User: The target is an ArsR family transcriptional regulator from Bacillota: MDPEERELVRVYRALGDQTRLAMVRLLARREEMGCGELAEALDLTRPTLSYHTRILEESRLIDVRKEGAYRFYRLRRADVGRWAPAVLGTLKGDIES

The starting antibody Fv is: VH: QVQLQESGAELMKPGASVKLSCKTSGYDFNFGFMEWLKQRPGHGLEWVGEILLRGGSAKYNEKFKGRATFTADTSSNMAYMQLSSLTTEDSAIYYCARVDLSGLYIMAYWGQGTSVTVSS VL: DIVMTQSPSSLSVSAGEKVTLSCKSSQSLLDEDIKKNYLAWYQQKPGQAPKLLIYGASTRASGVPDRFTGSGSGTDFTLTISSVQAEDLAVYYCQNDYSFPLTFGAGTKLELK

Co-folded model of the target and the binder:
Amino acid sequence: MDPEERELVRVYRALGDQTRLAMVRLLARREEMGCGELAEALDLTRPTLSYHTRILEESRLIDVRKEGAYRFYRLRRADVGRWAPAVLGTLKGDIES
Amino acid sequence: QVQLQESGAELMKPGASVKLSCKTSGYDFNFGFMEWLKQRPGHGLEWVGEILLRGGSAKYNEKFKGRATFTADTSSNMAYMQLSSLTTEDSAIYYCARVDLSGLYIMAYWGQGTSVTVSS
Amino acid sequence: DIVMTQSPSSLSVSAGEKVTLSCKSSQSLLDEDIKKNYLAWYQQKPGQAPKLLIYGASTRASGVPDRFTGSGSGTDFTLTISSVQAEDLAVYYCQNDYSFPLTFGAGTKLELK
Repeated sequence: MDPEERELVRVYRALGDQTRLAMVRLLARREEMGCGELAEALDLTRPTLSYHTRILEESRLIDVRKEGAYRFYRLRRADVGRWAPAVLGTLKGDIES
Repeated sequence: QVQLQESGAELMKPGASVKLSCKTSGYDFNFGFMEWLKQRPGHGLEWVGEILLRGGSAKYNEKFKGRATFTADTSSNMAYMQLSSLTTEDSAIYYCARVDLSGLYIMAYWGQGTSVTVSS
Repeated sequence: DIVMTQSPSSLSVSAGEKVTLSCKSSQSLLDEDIKKNYLAWYQQKPGQAPKLLIYGASTRASGVPDRFTGSGSGTDFTLTISSVQAEDLAVYYCQNDYSFPLTFGAGTKLELK
């Protein structure tokens, strides 16, 4: 498997989860969100948030900025656009299932 | 089907505050964004701002910063906009509109509008 | 802030005619990474809330007739109505959905002769 196909598989695995899809879409609408803000928006515990954000970070779909004890998450729009542009797509009534 | 029901018309005096409400049904209120818009008679549309319904993260148009405040009550599916220090320039129709997580840039669902009249 | 400029301000046409409405933005609305334009068009009939017609510059919203076509990219956008009908009498707004604050054009009023 070539390196690009390997990366594509990693991205699809990272986005194959309802919570992580919601995280990506929230971060697309908000330039940056703090750990507490993102956890509250999705009704997640801090450990559950950390689990999901680690997967997104390891897949290079988000960046993490640390400021003291606080973490802030930002979407890597170029990487999302390269590998999974449909995730940033629009609400369509006729999306094929 | 998503429906947005806004509160009734308001007649206000300068300097007062008004609180407008928007009730959503037929949709999961807890996820997504609510937009607020102003339309003056004979003028176009002006974005007041938006709120992330769960958690209350808000973005405000600078023109309304400090005067507009958004809140939401997920238990009653209500979103609110409070506008303070009213002037006659605030006389307008105010809309709520819904952007959900899958539609990053579209306002597909609109309330019927609330008329606010500010006069001495 | 991204300024949205619409022209003409009003337009009077006969039923069945083709019309083209212009919208220009002060900055590009094209996301170069995903090749999407964050531009929407709305129709507002008298006494009604705006209704979404077009999003992503060229995608028709559900239930919008084929006679409505959005086109353009970057800073220059058009809404074309291929054969105007009586129910198309409205004000049409374009909207920046690229960055905050979200901004609208002043609108184009479409009238029948």

Where do they meet?

Model: The heavy chain covers a helical patch around target L26, R29, R30 and A41, while the light chain reaches R77 and L88. H: and L: mark the antibody chains, each numbered sequentially, and target residues have no prefix. All structures here, and every gain, loss or tie in binding, are computed rather than measured.

User: What does H:R54->V/L:D31->Y do to the starting design?

Model: Predicted affinity decreases sharply. H:R54 in CDR-H2 forms a salt bridge with D43, and L:D31 in CDR-L1 forms one with R77. Both replacements are uncharged, which may explain why no reliable complex emerges.

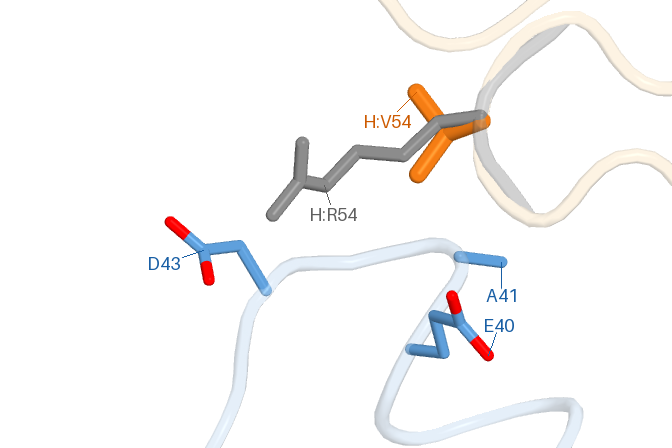
H:R54->V overlaid on the earlier pose near E40, A41 and D43, with old side chains gray, new ones orange and target residues blue. Dashes in these pictures mark polar contacts in a single prediction; the description keeps to bonds found in a majority of the models.

User: And L:F100->Y?

Model: Predicted affinity holds steady. In CDR-L3, tyrosine rests against R30 where phenylalanine only grazes R29 and R30, but H:R54 loses a hydrogen bond to the E40 backbone. The start remains the working design.

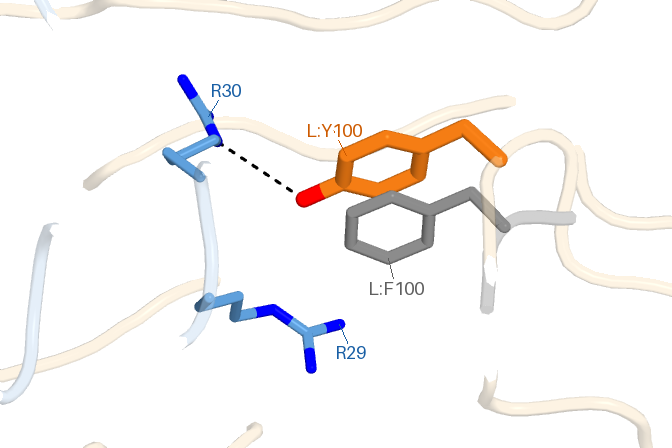
L:F100->Y beside R29 and R30.

User: What about H:F31->I/H:L104->G/H:Y105->I?

Model: A large decrease in predicted affinity follows, with no dependable pose. Originally H:F31 contacts L42, while in CDR-H3, H:L104 lies against R25, A28 and L88 and H:Y105 skims the surface. Glycine removes a hydrophobic side chain and may loosen the loop, though any of the three could contribute.

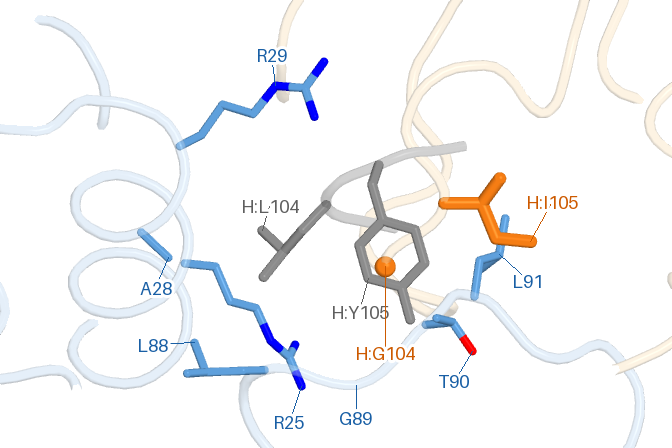
H:L104->G/H:Y105->I overlaid on the earlier pose near R25, A28, R29 and L88.

User: H:G55->A?

Model: Predicted affinity increases, making this the working design. The CDR-H2 glycine hardly reaches E40, whereas alanine settles against A41. Its methyl group probably adds a small, snug nonpolar contact.

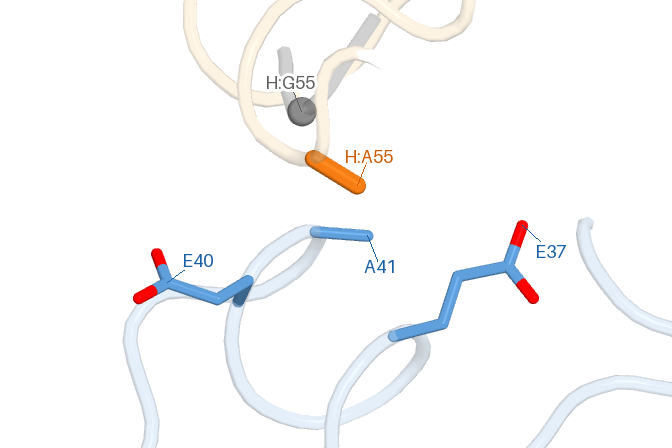
H:G55->A beside E37, E40 and A41.

User: How does H:S102->F/H:G103->Q/L:K36->Q compare?

Model: Predicted affinity is essentially unchanged, so the working design stays. The pose shifts, and H:F102 covers Q18 and A22 where serine only brushes R25. H:103 makes no lasting contact either way. L:36 trades a hydrogen bond to the L88 backbone for contact with G89, so gains and losses may cancel.

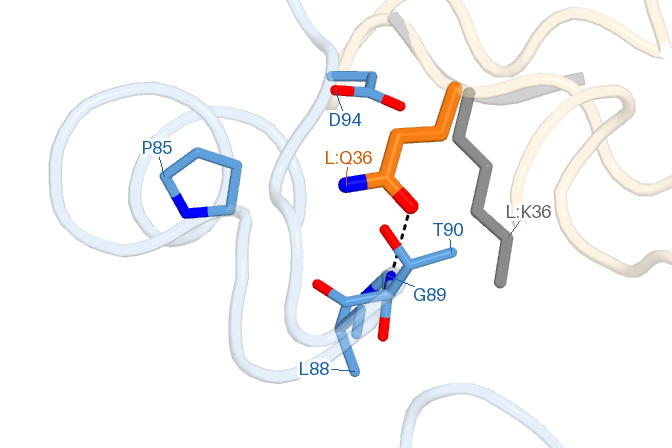
L:K36->Q near L88, G89 and T90.

User: And H:G103->Q/H:Y105->L/L:F100->Y?

Model: Predicted affinity increases, and all three carry forward. L:Y100 now hydrogen-bonds to R30 and lies against it, H:Q103 just reaches T90, and H:105 gives up its contact with R29. The new bond is a plausible help, but L:F100->Y alone is neutral in the starting design, so the credit belongs to the combination.

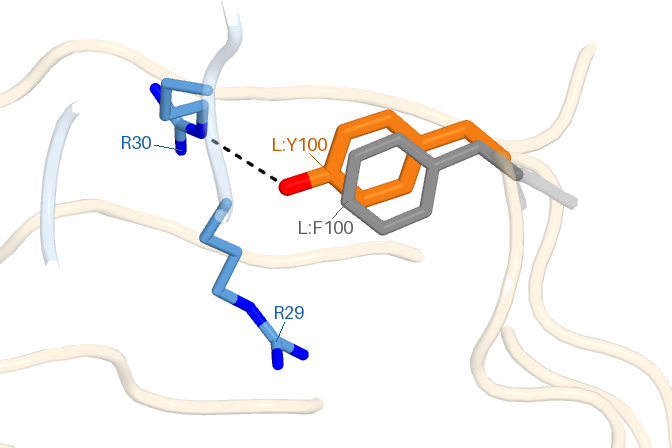
L:F100->Y next to R29 and R30.

User: What happens with H:F33->L/H:L52->Y/L:Y38->F?

Model: Predicted affinity decreases steeply, and the placement becomes uncertain. In the working design, H:F33 in CDR-H1 spans L26, R29 and R30, H:L52 meets A41, and L:Y38 grazes R77. Shrinking one central side chain while enlarging another may spoil the fit.

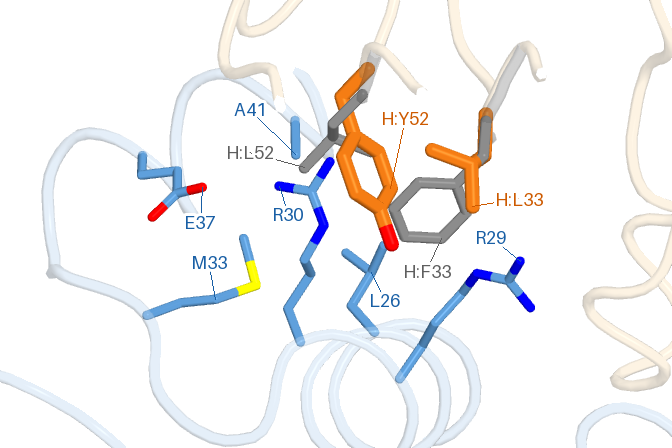
H:F33->L/H:L52->Y overlaid on the earlier pose near L26, R29, R30 and A41.

User: H:I51->D/H:L104->N/L:I34->V?

Model: This design shows a large decrease in predicted affinity and has no trustworthy pose. Beforehand, H:L104 contacts R25 and T90, L:I34 contacts V80 and L88, and H:I51 scarcely meets R30. Each replacement is more polar or smaller, so lost hydrophobic packing is a reasonable guess.

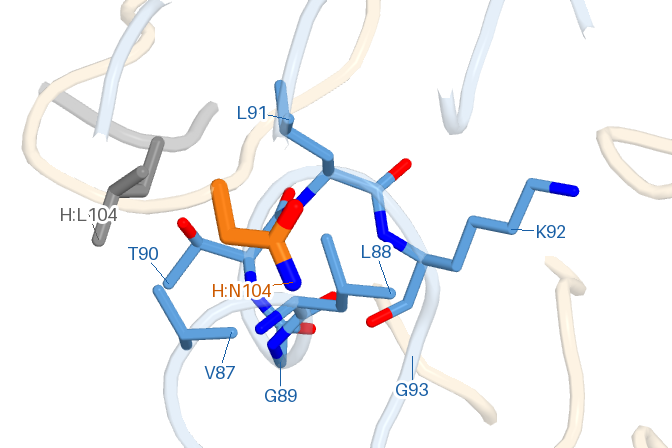
H:L104->N overlaid on the earlier pose near L88, G89 and T90.

User: What does L:G56->Y do?

Model: It leaves predicted affinity about level and is not kept. Glycine in CDR-L2 has no steady partner, while tyrosine hydrogen-bonds to the L88 backbone. H:L101 loses contact with R25, perhaps offsetting that gain.

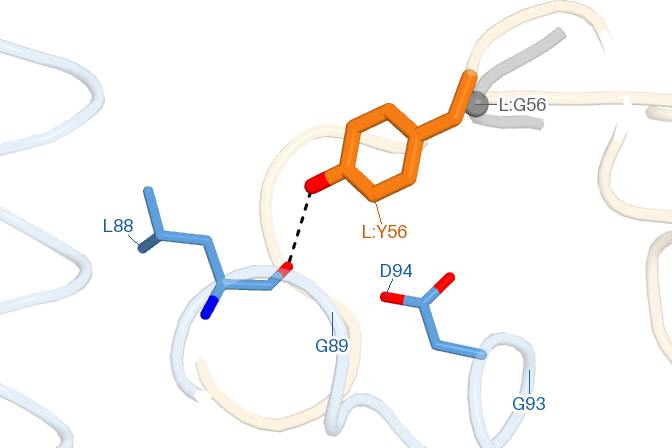
L:G56->Y near L88 and G89.

User: And H:E50->L?

Model: Predicted affinity decreases greatly, with no convincing complex. The CDR-H2 glutamate forms salt bridges with both R29 and R30. Leucine can form neither, probably leaving these arginines short of a charged partner.

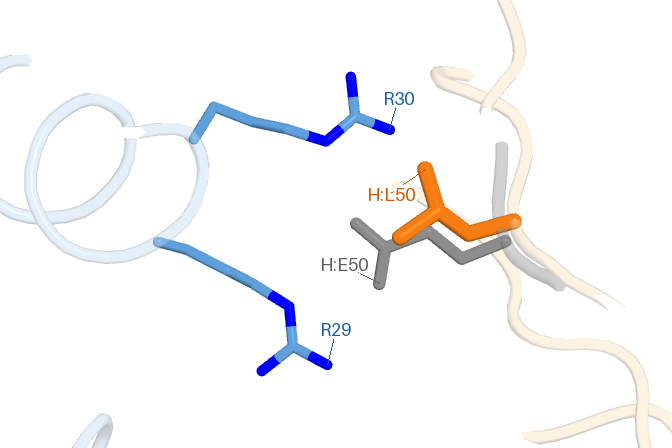
H:E50->L overlaid on the earlier pose beside R29 and R30.

User: How about H:F33->D?

Model: The decrease in predicted affinity is large, and the pose is unresolved. Aspartate could complement the arginines' charge, but it lacks the ring that covers L26, R29 and R30. Broad nonpolar contact seems to matter more here than another acid.

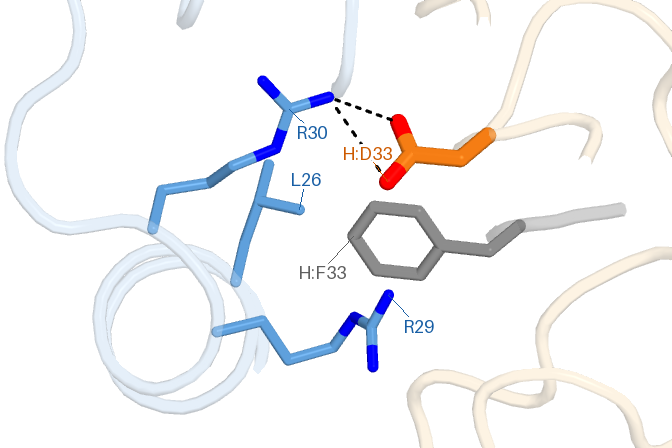
H:F33->D beside L26, R29 and R30.

User: H:E50->W/H:S57->K/H:L101->H?

Model: Predicted affinity decreases heavily, and no reliable arrangement appears. The original residues supply salt bridges to R29 and R30, hydrogen bonds from H:S57 to R30 and E37, and packing of H:L101 on R25 and L26. Losing the acid may suffice, given H:E50->L, and lysine could also repel R30.

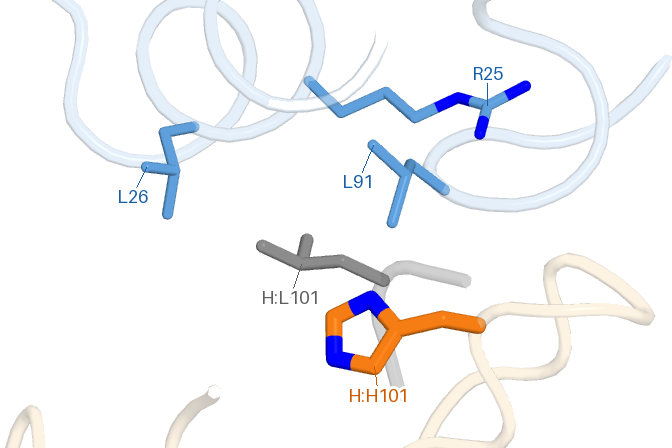
H:L101->H overlaid on the earlier pose near R25 and L26.

User: What about L:D33->E/L:Y38->F/L:G56->L?

Model: Predicted affinity decreases by a wide margin. L:33 still contacts R77 and A78, L:38 loses its faint touch on R77, L:L56 brushes L88 and G89, and H:L101 leaves R25. These modest changes do not explain so large a loss.

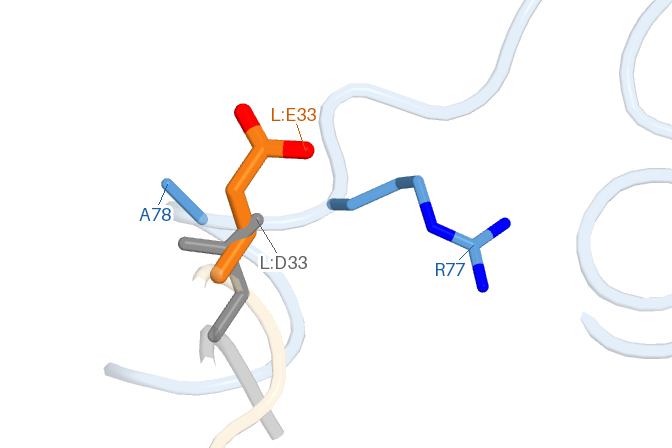
L:D33->E beside R77 and A78.

User: And H:F31->I/H:E50->D/L:G56->L?

Model: The result is a steep decrease in predicted affinity. H:I31 keeps the L42 contact, H:D50 keeps both salt bridges, and L:L56 only skims G89. However, the pose shifts: H:S57 loses a hydrogen bond to R30, L:D97 its salt bridge with R29, and L:Y100 its packing on R30, although H:L105 and L:Y100 gain contacts with R29. The shorter acid may disturb this network, but its effect is not isolated.

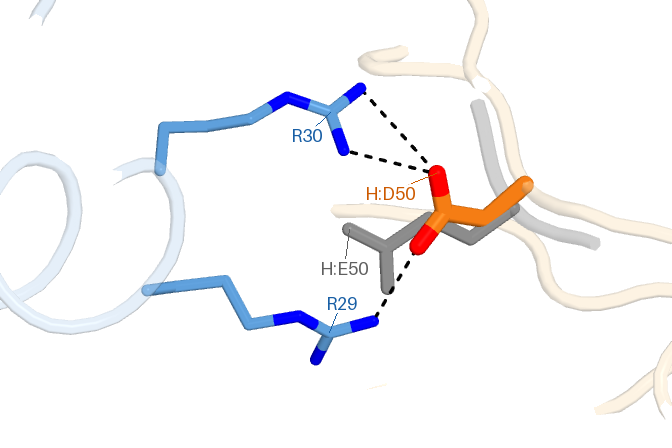
H:E50->D beside R29 and R30.

User: How does H:S102->F/L:K36->S fare?

Model: Predicted affinity increases, and this becomes the working design. H:F102 reaches Q18 and A22 where serine has no steady contact, and L:36 swaps contact with G89 for a hydrogen bond to the T90 backbone. In the shifted pose, H:L101 loses its packing on R25, but H:Q103 bonds to R25 through its backbone, H:L104 meets L88 and H:L105 meets R29. H:F102 also appears in an earlier neutral design, so its value may depend on the accompanying residues.

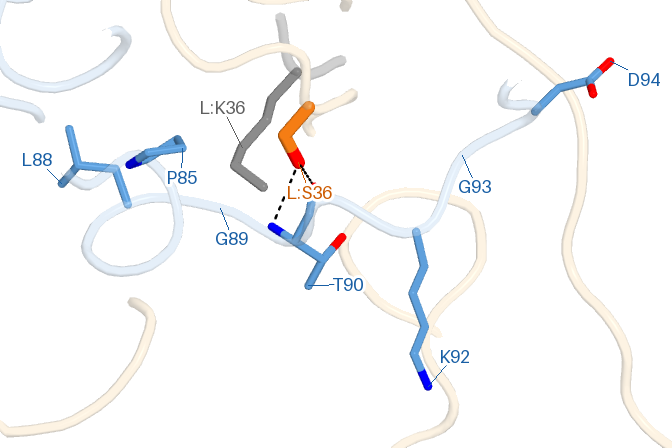
L:K36->S near L88, G89 and T90.

User: H:L52->I/H:R54->Y/H:A55->G?

Model: Predicted affinity decreases. H:52 keeps A41 but trades L26 for R30, H:Y54 stays against A41 and D43 without the salt bridge, and H:G55 loses A41. Contacts elsewhere reshuffle both ways. Undoing the helpful alanine and removing the charge pair are both plausible costs.

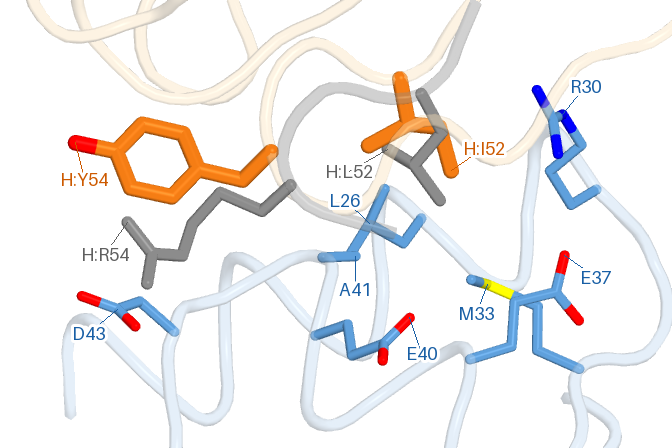
H:L52->I/H:R54->Y near L26, R30, A41 and D43.

User: What about H:L52->N/H:L53->F?

Model: Predicted affinity decreases severely, leaving the pose in doubt. H:L52 lies against L26 and A41, while H:L53 has only marginal contact with A41. A polar amide probably suits that nonpolar patch poorly, though the added ring may also interfere.

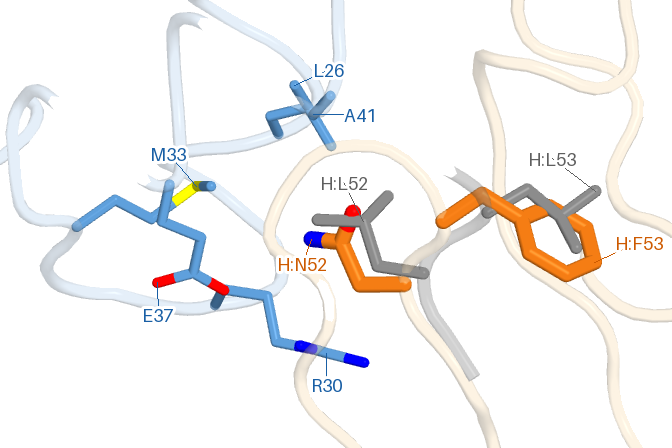
H:L52->N/H:L53->F overlaid on the earlier pose near L26 and A41.

User: And H:L52->E/L:S36->P?

Model: There is a large decrease in predicted affinity, with no credible pose. Glutamate would put a charge where leucine meets L26 and A41. Proline lacks the hydroxyl with which L:S36 bonds to the T90 backbone, and it constrains CDR-L1. Either could be responsible.

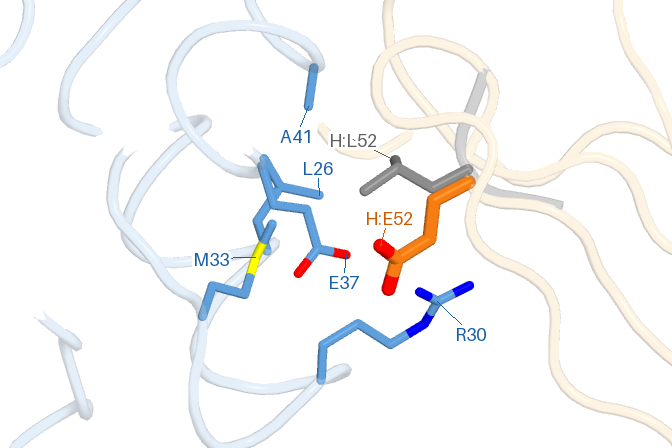
H:L52->E overlaid on the earlier pose near L26, R30 and A41.

User: Which design is best overall?

Model: It carries H:G55->A/H:S102->F/H:G103->Q/H:Y105->L/L:K36->S/L:F100->Y. Its predicted affinity is far above that of the start, and its interface is modelled with confidence.

Its sequence is: VH: QVQLQESGAELMKPGASVKLSCKTSGYDFNFGFMEWLKQRPGHGLEWVGEILLRAGSAKYNEKFKGRATFTADTSSNMAYMQLSSLTTEDSAIYYCARVDLFQLLIMAYWGQGTSVTVSS VL: DIVMTQSPSSLSVSAGEKVTLSCKSSQSLLDEDIKSNYLAWYQQKPGQAPKLLIYGASTRASGVPDRFTGSGSGTDFTLTISSVQAEDLAVYYCQNDYSYPLTFGAGTKLELK

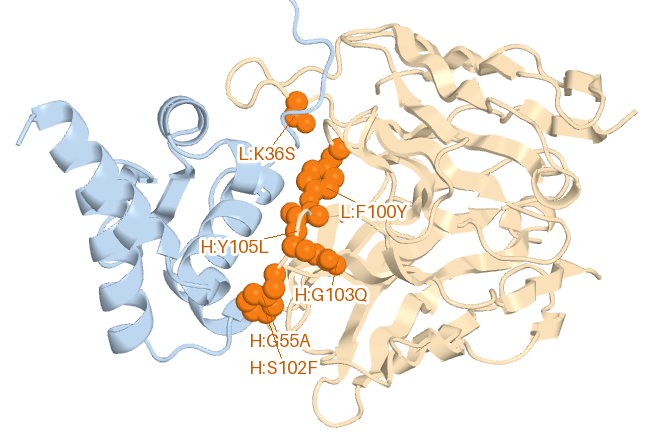
The final complex, with the target pale blue, the binder pale orange and side chains that differ from the start as orange spheres.

User: What does this target want from a binder?

Model: The predictions favor acids and aromatic rings around R29 and R30. H:E50 pairs with both arginines and H:F33 covers them and L26, supported by H:E35, H:S57 and L:Y100. Single mutations make the clearest case for keeping H:E50 and H:F33, and for a small nonpolar H:A55 against A41.

The remaining preferences rest on combined mutations. They point to leucine at H:52 against L26 and A41, hydrophobic H:L104 and L:I34 near L88, an aromatic H:F102 over Q18 and A22, and a small polar L:S36 by T90. They also favor keeping the outer salt bridges, H:R54 with D43 and L:D31 with R77.

The predictions argue against removing the acid at H:50, losing the ring at H:33, or putting polar side chains at H:52 and H:104. Even conservative swaps deserve caution, since a design can keep its local contacts and still lose much of its predicted affinity.